The binder covers a mixed surface of helices, loops and short strand segments on an HNH endonuclease from Clostridiaceae, where hydrophobic patches lie among acidic and basic side chains. The binder is a nanobody, and both chains are numbered sequentially, without an antibody scheme. All structures and binding changes here are computed predictions, unconfirmed by measurement.

Target sequence: MLKCEICGKPADKHHIVYRSQGGVDFPLNFRYLCSEHHRGKNGPHKNRKVDLEYKLEMQDNLEKLLNKEFYTLDQLVKLLGINKGMLKKLLKEYKLYKEGYRSSDVIFRLMGRKKYTKYMLEEYYDFIAKI

Starting nanobody: QVQLQESGGGLVQAGGSLRLSCAASGRTSFGNTRGWYRQAPGKEREFVATIGYYGITYYADSVKGRFTISRDNAKNTVYLQMNSLKPEDTAVYYCAAYVLTRLGGSTRWVREFYWGQGTQVTVSS

Predicted starting complex, target first:
Amino acid sequence: MLKCEICGKPADKHHIVYRSQGGVDFPLNFRYLCSEHHRGKNGPHKNRKVDLEYKLEMQDNLEKLLNKEFYTLDQLVKLLGINKGMLKKLLKEYKLYKEGYRSSDVIFRLMGRKKYTKYMLEEYYDFIAKI
Amino acid sequence: QVQLQESGGGLVQAGGSLRLSCAASGRTSFGNTRGWYRQAPGKEREFVATIGYYGITYYADSVKGRFTISRDNAKNTVYLQMNSLKPEDTAVYYCAAYVLTRLGGSTRWVREFYWGQGTQVTVSS
């Protein structure tokens, strides 16, 4: 049974990078949240701060996992749990080097063609603090 | 695979304070949420507080305003500052981590709760 990572109650799967944002089905893009912590006012769908923090955490996890500069397609299949055909489609617009795909390109694509920075959170906090 | 060690429990008078610590060790963890739960005699284990990697916090209503969870990511440690303690806070406090792990030699990933052994907090009136 899937348990909410916040409170331990029964949970559903949440896509950190939404499918509409270019998100992909793979374990590092999933979190498990109960109804309240998923869709309630303090969850990622209704609270931008929560959404941004989950995206930053996912990006950090991808960077920890893909800590070398280049990975072959077969290595990426093994590490990410994404099938080869899907990875080829996702990465078709990025250069394939002799050493494989550049990890920063892979991470950028898996994040929905966006790079998240801690300054996005700081800008949000700075705005609120000025009110 | 992930090991959690609580410390800081003890006996304290009502109105007093304690600070619990929980150090994590073992395999590299990915995207974990850390938290505290507690279990009083004859009751089920209950959620107390959780904290995400970038500082999102949640609290049970019974402890809001009195307890503060924090984390030090460099030390892989979480803290629970417990102020204005009441006899009703008496329980074994368990550190928890909800951890994404990769199964050894596998392309499979799982998310699981890992628990510490618990530390006793006793609040006398």

## Y58N

Q: What happens when Y58N puts a small amide in place of a CDR2 aromatic ring?

A: The variant ranks worse than the start. Binder Y58 lies against target I6 and H37 and hydrogen-bonds to the backbone of target N42. Asparagine keeps only the I6 contact, so it probably covers too little of this patch.

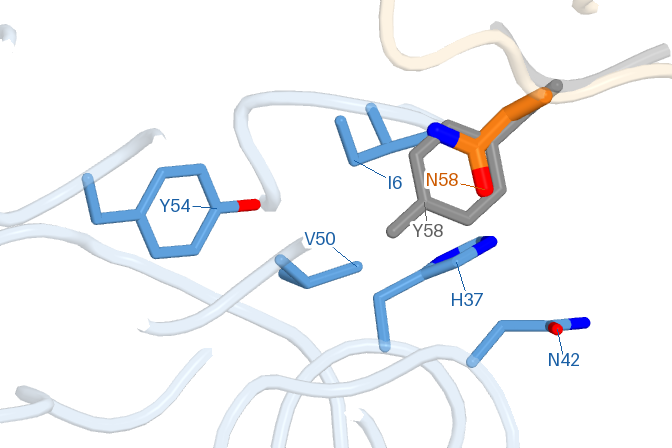
Y58N is shown with the old side chain in gray, the new one in orange, and target I6, H37, N42, V50 and Y54 in blue. These views use one predicted model apiece and draw its polar contacts as dashes; the text counts only contacts that most of the models share.

## R102K

Q: Does R102K, exchanging one positive residue for another in CDR3, matter?

A: Predicted binding is about the same. Arginine only grazes target K78 and L79, while lysine hydrogen-bonds to the K78 backbone without evident benefit. The start remains the best design so far.

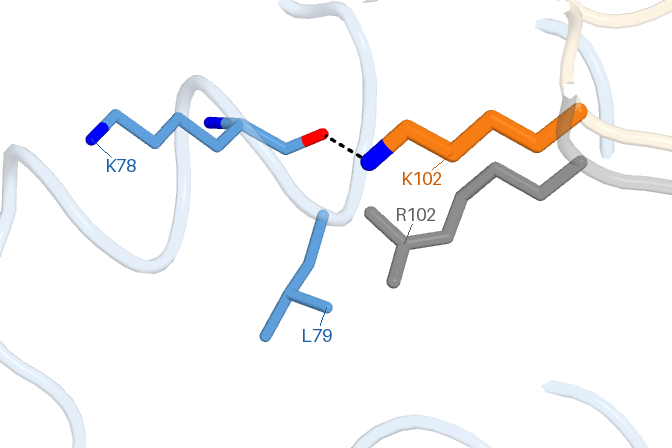
R102K appears beside target K78 and L79.

## Y98F

Q: How does the design respond when Y98F removes a CDR3 hydroxyl?

A: The modelled interaction gets much weaker. The ring still meets target E5, but the hydrogen bond to the target K3 backbone goes, as do the links from binder Y37 to target G8 and binder L100 to target L28. The cost may reflect these losses together.

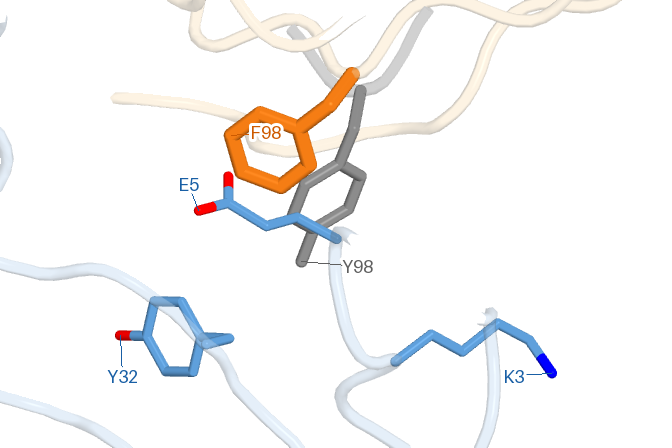
Y98F is drawn with target K3, E5 and Y32.

## I56F

Q: What does I56F do by bringing a ring into CDR2?

A: It ranks about level, and isoleucine stays. Both residues touch target E53 and Y54 and bond to E53 through their backbone. Contact with target V50 is lost while binder Y58 settles against target N42, perhaps an even trade.

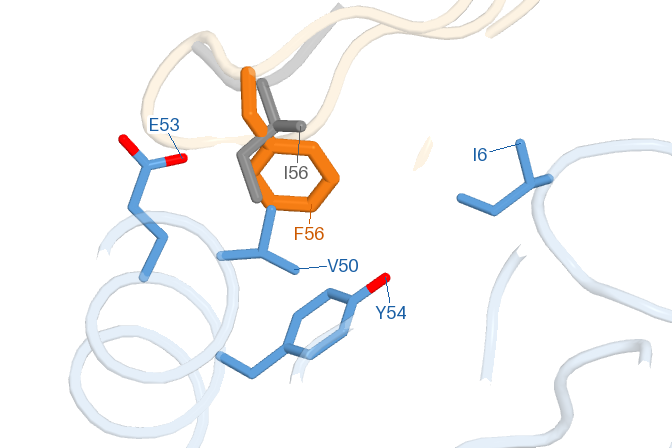
I56F sits among target I6, V50, E53 and Y54.

## F113G

Q: What follows when F113G removes a whole CDR3 side chain?

A: The edit is predicted to improve binding and is carried forward. Phenylalanine rests against target K3, C4, E5 and G8, whereas glycine makes no lasting contact. Elsewhere, binder S29 gains a backbone hydrogen bond to target K64, and binder Y58 and R111 fit against target N42 and E5, respectively.

Removing the ring may let the nanobody seat itself better, even though binder Y37 loses contacts and binder Y98 loses its bond to target K3. That bond, then, is not essential in every setting.

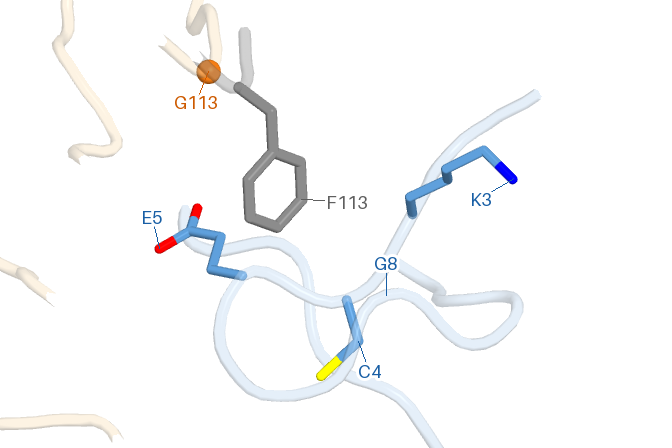
F113G is shown next to target K3, C4, E5 and G8.

## T107E

Q: How does a negative charge in CDR3, introduced by T107E, fare?

A: Expected affinity hardly moves, and the edit is set aside. Threonine leans on target K78, while glutamate only brushes it, and binder R102 picks up target L79. Placing opposite charges near each other does not guarantee a salt bridge.

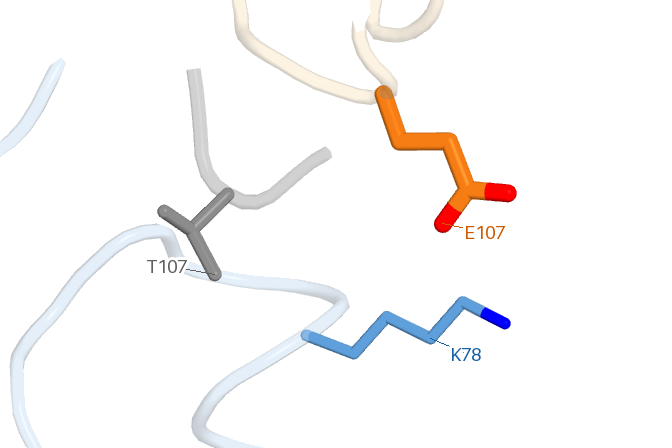
T107E appears near target K78, with the old binder laid onto the new pose.

## R111P

Q: What if R111P replaces a long, charged CDR3 residue with rigid proline?

A: The variant ranks about the same, so arginine is retained. A salt bridge to target E5 and a hydrogen bond to the target F30 backbone give way to contact with target Y32. Relief of repulsion from nearby target R31 may offset the losses.

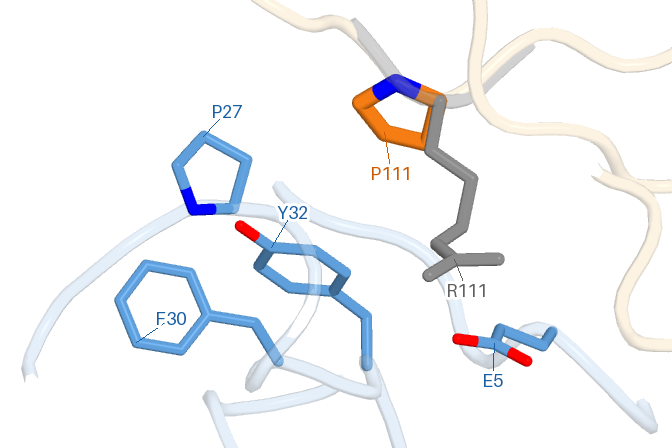
R111P is drawn with target E5, P27, F30 and Y32.

## Y58F

Q: What does Y58F change by taking the hydroxyl off this CDR2 ring?

A: The modelled interaction gets stronger, making this the best design so far. The ring gives up its hydrogen bond to target N42 but still touches target I6, H37 and N42, and adds V50. The backbone of binder Y53, Y54 and G55 also gains hydrogen bonds to target E53. A less polar ring may fit this patch better and help the loop settle.

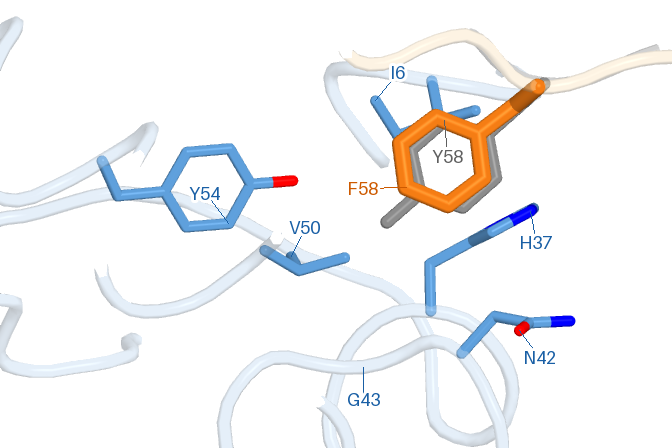
Y58F is surrounded by target I6, H37, N42, G43, V50 and Y54.

## F30L/R102E

Q: How does F30L/R102E do, with a smaller hydrophobic residue in CDR1 and a reversed charge in CDR3?

A: Predicted binding is essentially unchanged, and neither edit is kept. Leucine holds on to target N61 and K64 but misses L65, and glutamate loses arginine's faint touch on target K78 and L79. The pair is tolerated, though its separate effects are unknown.

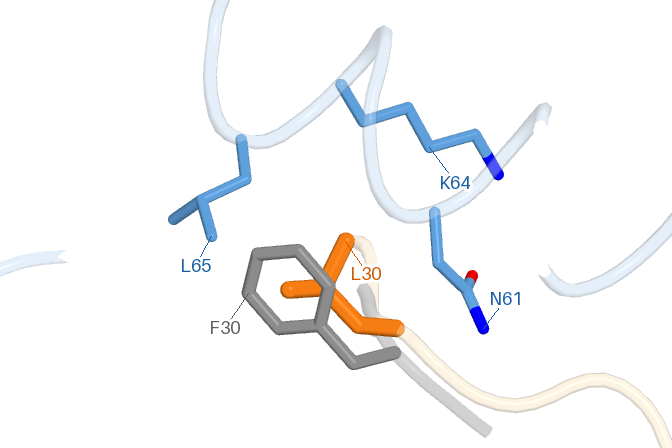
F30L is shown against target N61, K64 and L65.

## N32D/T50R

Q: What comes of N32D/T50R, which adds an acid to CDR1 and a base to CDR2?

A: The pair is expected to reduce affinity. Aspartate loses asparagine's contact with target E57. Arginine keeps threonine's contact with target I6 and reaches target E5, bonding to its backbone, while binder S29 loses its bond to target K64. Either edit, or both, could be responsible.

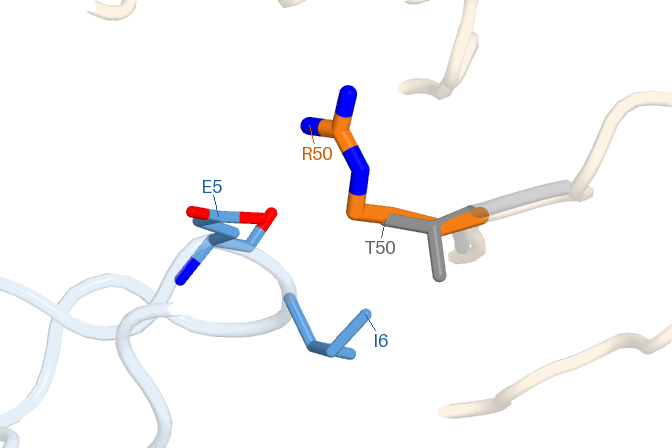
T50R appears beside target E5 and I6.

## N32H/G52P

Q: Where does N32H/G52P land, with histidine in CDR1 and proline in CDR2?

A: It ranks alongside the best design so far and is not adopted. Histidine has less contact with target E57 than asparagine does, while proline rests on target E53, which glycine scarcely reaches. These small shifts may cancel.

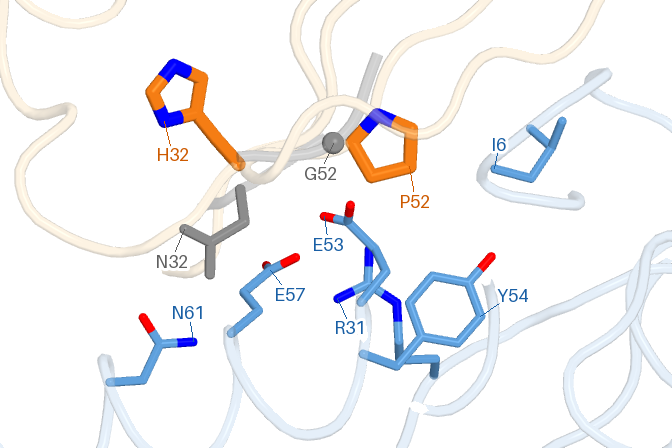
N32H/G52P is drawn with target I6, R31, E53, Y54, E57 and N61.

## L100M

Q: Does L100M, a more flexible hydrophobic residue in CDR3, make a difference?

A: The modelled interaction holds steady, and leucine stays. Contact moves from target L28 to neighbouring P27, apparently exchanging one nonpolar partner for a comparable one.

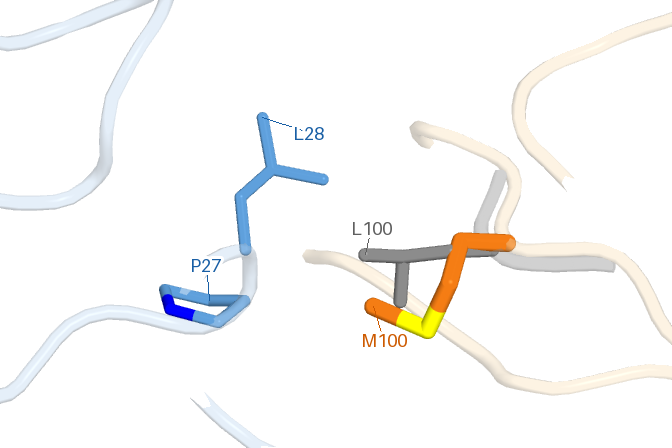
L100M sits near target P27 and L28.

## G52K/Y53A

Q: What happens when G52K/Y53A lengthens one CDR2 residue and shortens the next?

A: The variant ranks better, and both edits are carried forward. Where glycine offers almost nothing, lysine forms salt bridges with target E5 and E57 and lies along target E53 and Y54. Alanine preserves tyrosine's backbone hydrogen bonds to target E53 and E57, and binder T33 switches its hydrogen bond from target R31 to E5.

Pairing with the acidic patch plausibly outweighs lysine's closeness to positive target R31. Neither edit is tested alone, however, so the credit belongs to the pair.

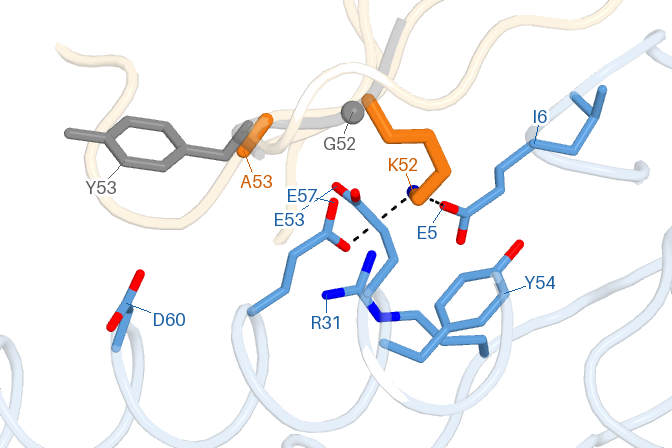
G52K/Y53A is shown with target E5, I6, R31, E53, Y54, E57 and D60.

## R102S

Q: What is the effect of R102S, a short polar residue in CDR3?

A: It is predicted to impair binding. In the best design so far, arginine rests against target L79, and serine has no stable contact. Reach may matter more than charge, since the longer lysine and glutamate are tolerated, although in earlier designs and, for glutamate, with another edit.

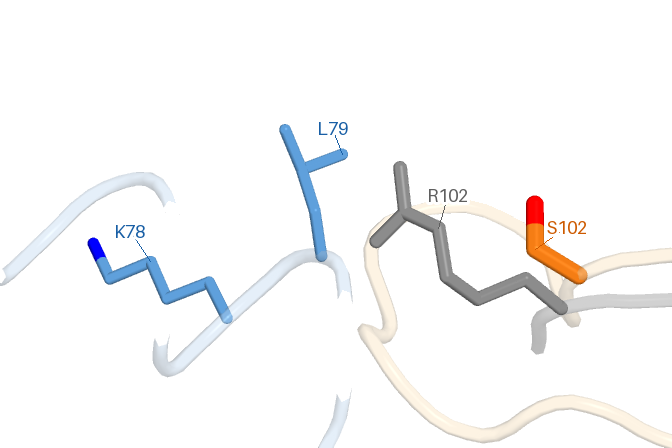
R102S appears with target K78 and L79.

## F58V

Q: How does F58V fare, trading the CDR2 ring for a small branched side chain?

A: It ranks far worse. Valine touches target I6 and H37 just as phenylalanine does, so these contacts alone do not explain the drop. Binder A53 loses its hold on target E57, suggesting that the ring's bulk helps position the loop.

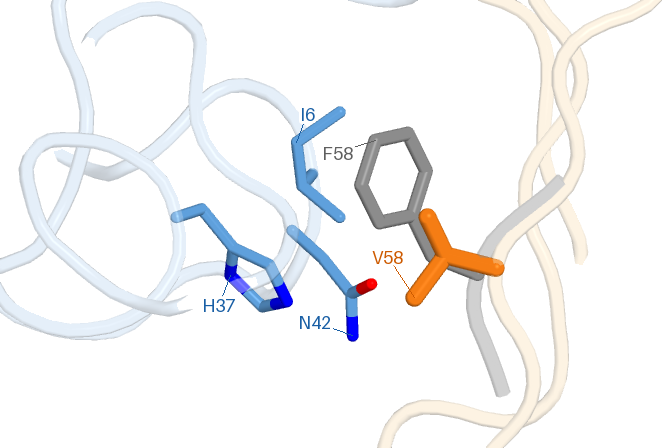
F58V is drawn beside target I6, H37 and N42.

## F30N

Q: What does F30N do by making this CDR1 position polar?

A: Expected affinity falls sharply. Phenylalanine lies across target N61, K64 and L65, but the variant cannot be placed reliably, so its contacts are unknown. Given the earlier tolerance of leucine, this site probably needs a hydrophobic side chain.

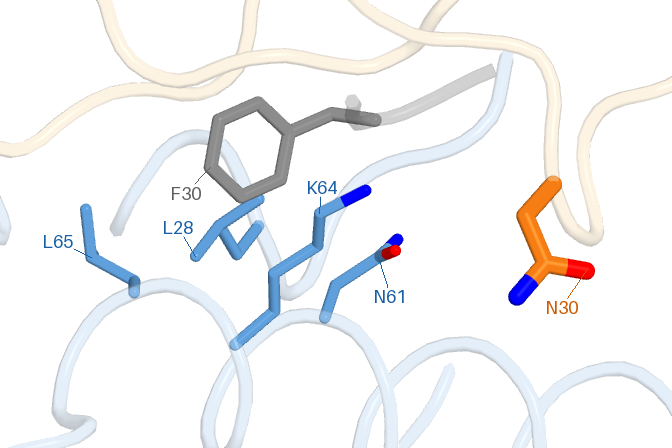
F30N is laid onto the earlier design's pose, near target L28, N61, K64 and L65.

## Y54S

Q: What results when Y54S keeps a hydroxyl in CDR2 but removes the ring?

A: The edit is predicted to impair binding severely. Binder Y54 spans target E53, L56, E57, D60, K118 and L121 and hydrogen-bonds to D60. The variant's position on the target is uncertain, but serine is presumably too short to cover that surface.

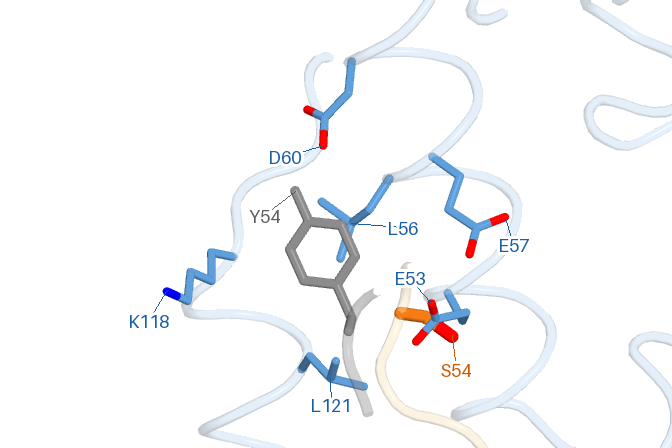
Y54S is laid onto the earlier design's pose, among target E53, L56, E57, D60, K118 and L121.

## What the predictions favor

The best design overall carries G52K/Y53A/Y58F/F113G. It ranks far better than the start, and its interface is modelled with confidence.

Final nanobody: QVQLQESGGGLVQAGGSLRLSCAASGRTSFGNTRGWYRQAPGKEREFVATIKAYGITFYADSVKGRFTISRDNAKNTVYLQMNSLKPEDTAVYYCAAYVLTRLGGSTRWVREGYWGQGTQVTVSS

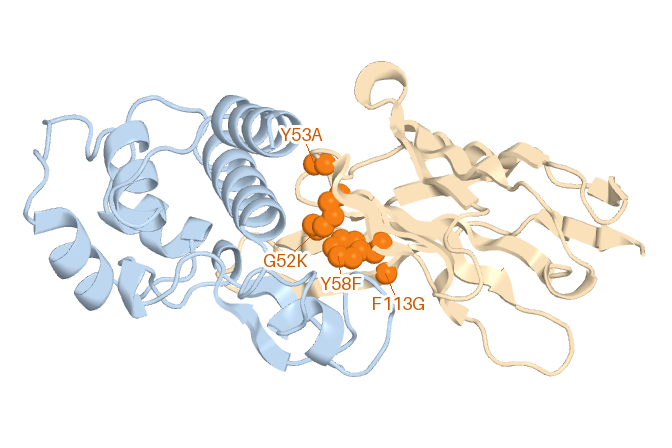
The final complex shows the target in pale blue, the binder in pale orange, and the side chains that differ from the start as orange spheres.

The predictions favor large aromatic residues in CDR2: binder Y54 across the helical surface around target E57, and binder F58 against target I6 and H37. They also favor a hydrophobic residue at binder position 30 and tyrosine at 98. For the acidic patch at target E5 and E57, they prefer binder K52 together with A53. Binder F47 and W109 add hydrophobic contacts, though no variant tests them.

Glycine is preferred to phenylalanine at binder position 113, while positions 56, 100, 107 and 111 tolerate the edits tried. The predictions argue against small side chains at binder positions 54 and 58, asparagine at 30, phenylalanine at 98, serine at 102, and the N32D/T50R pair.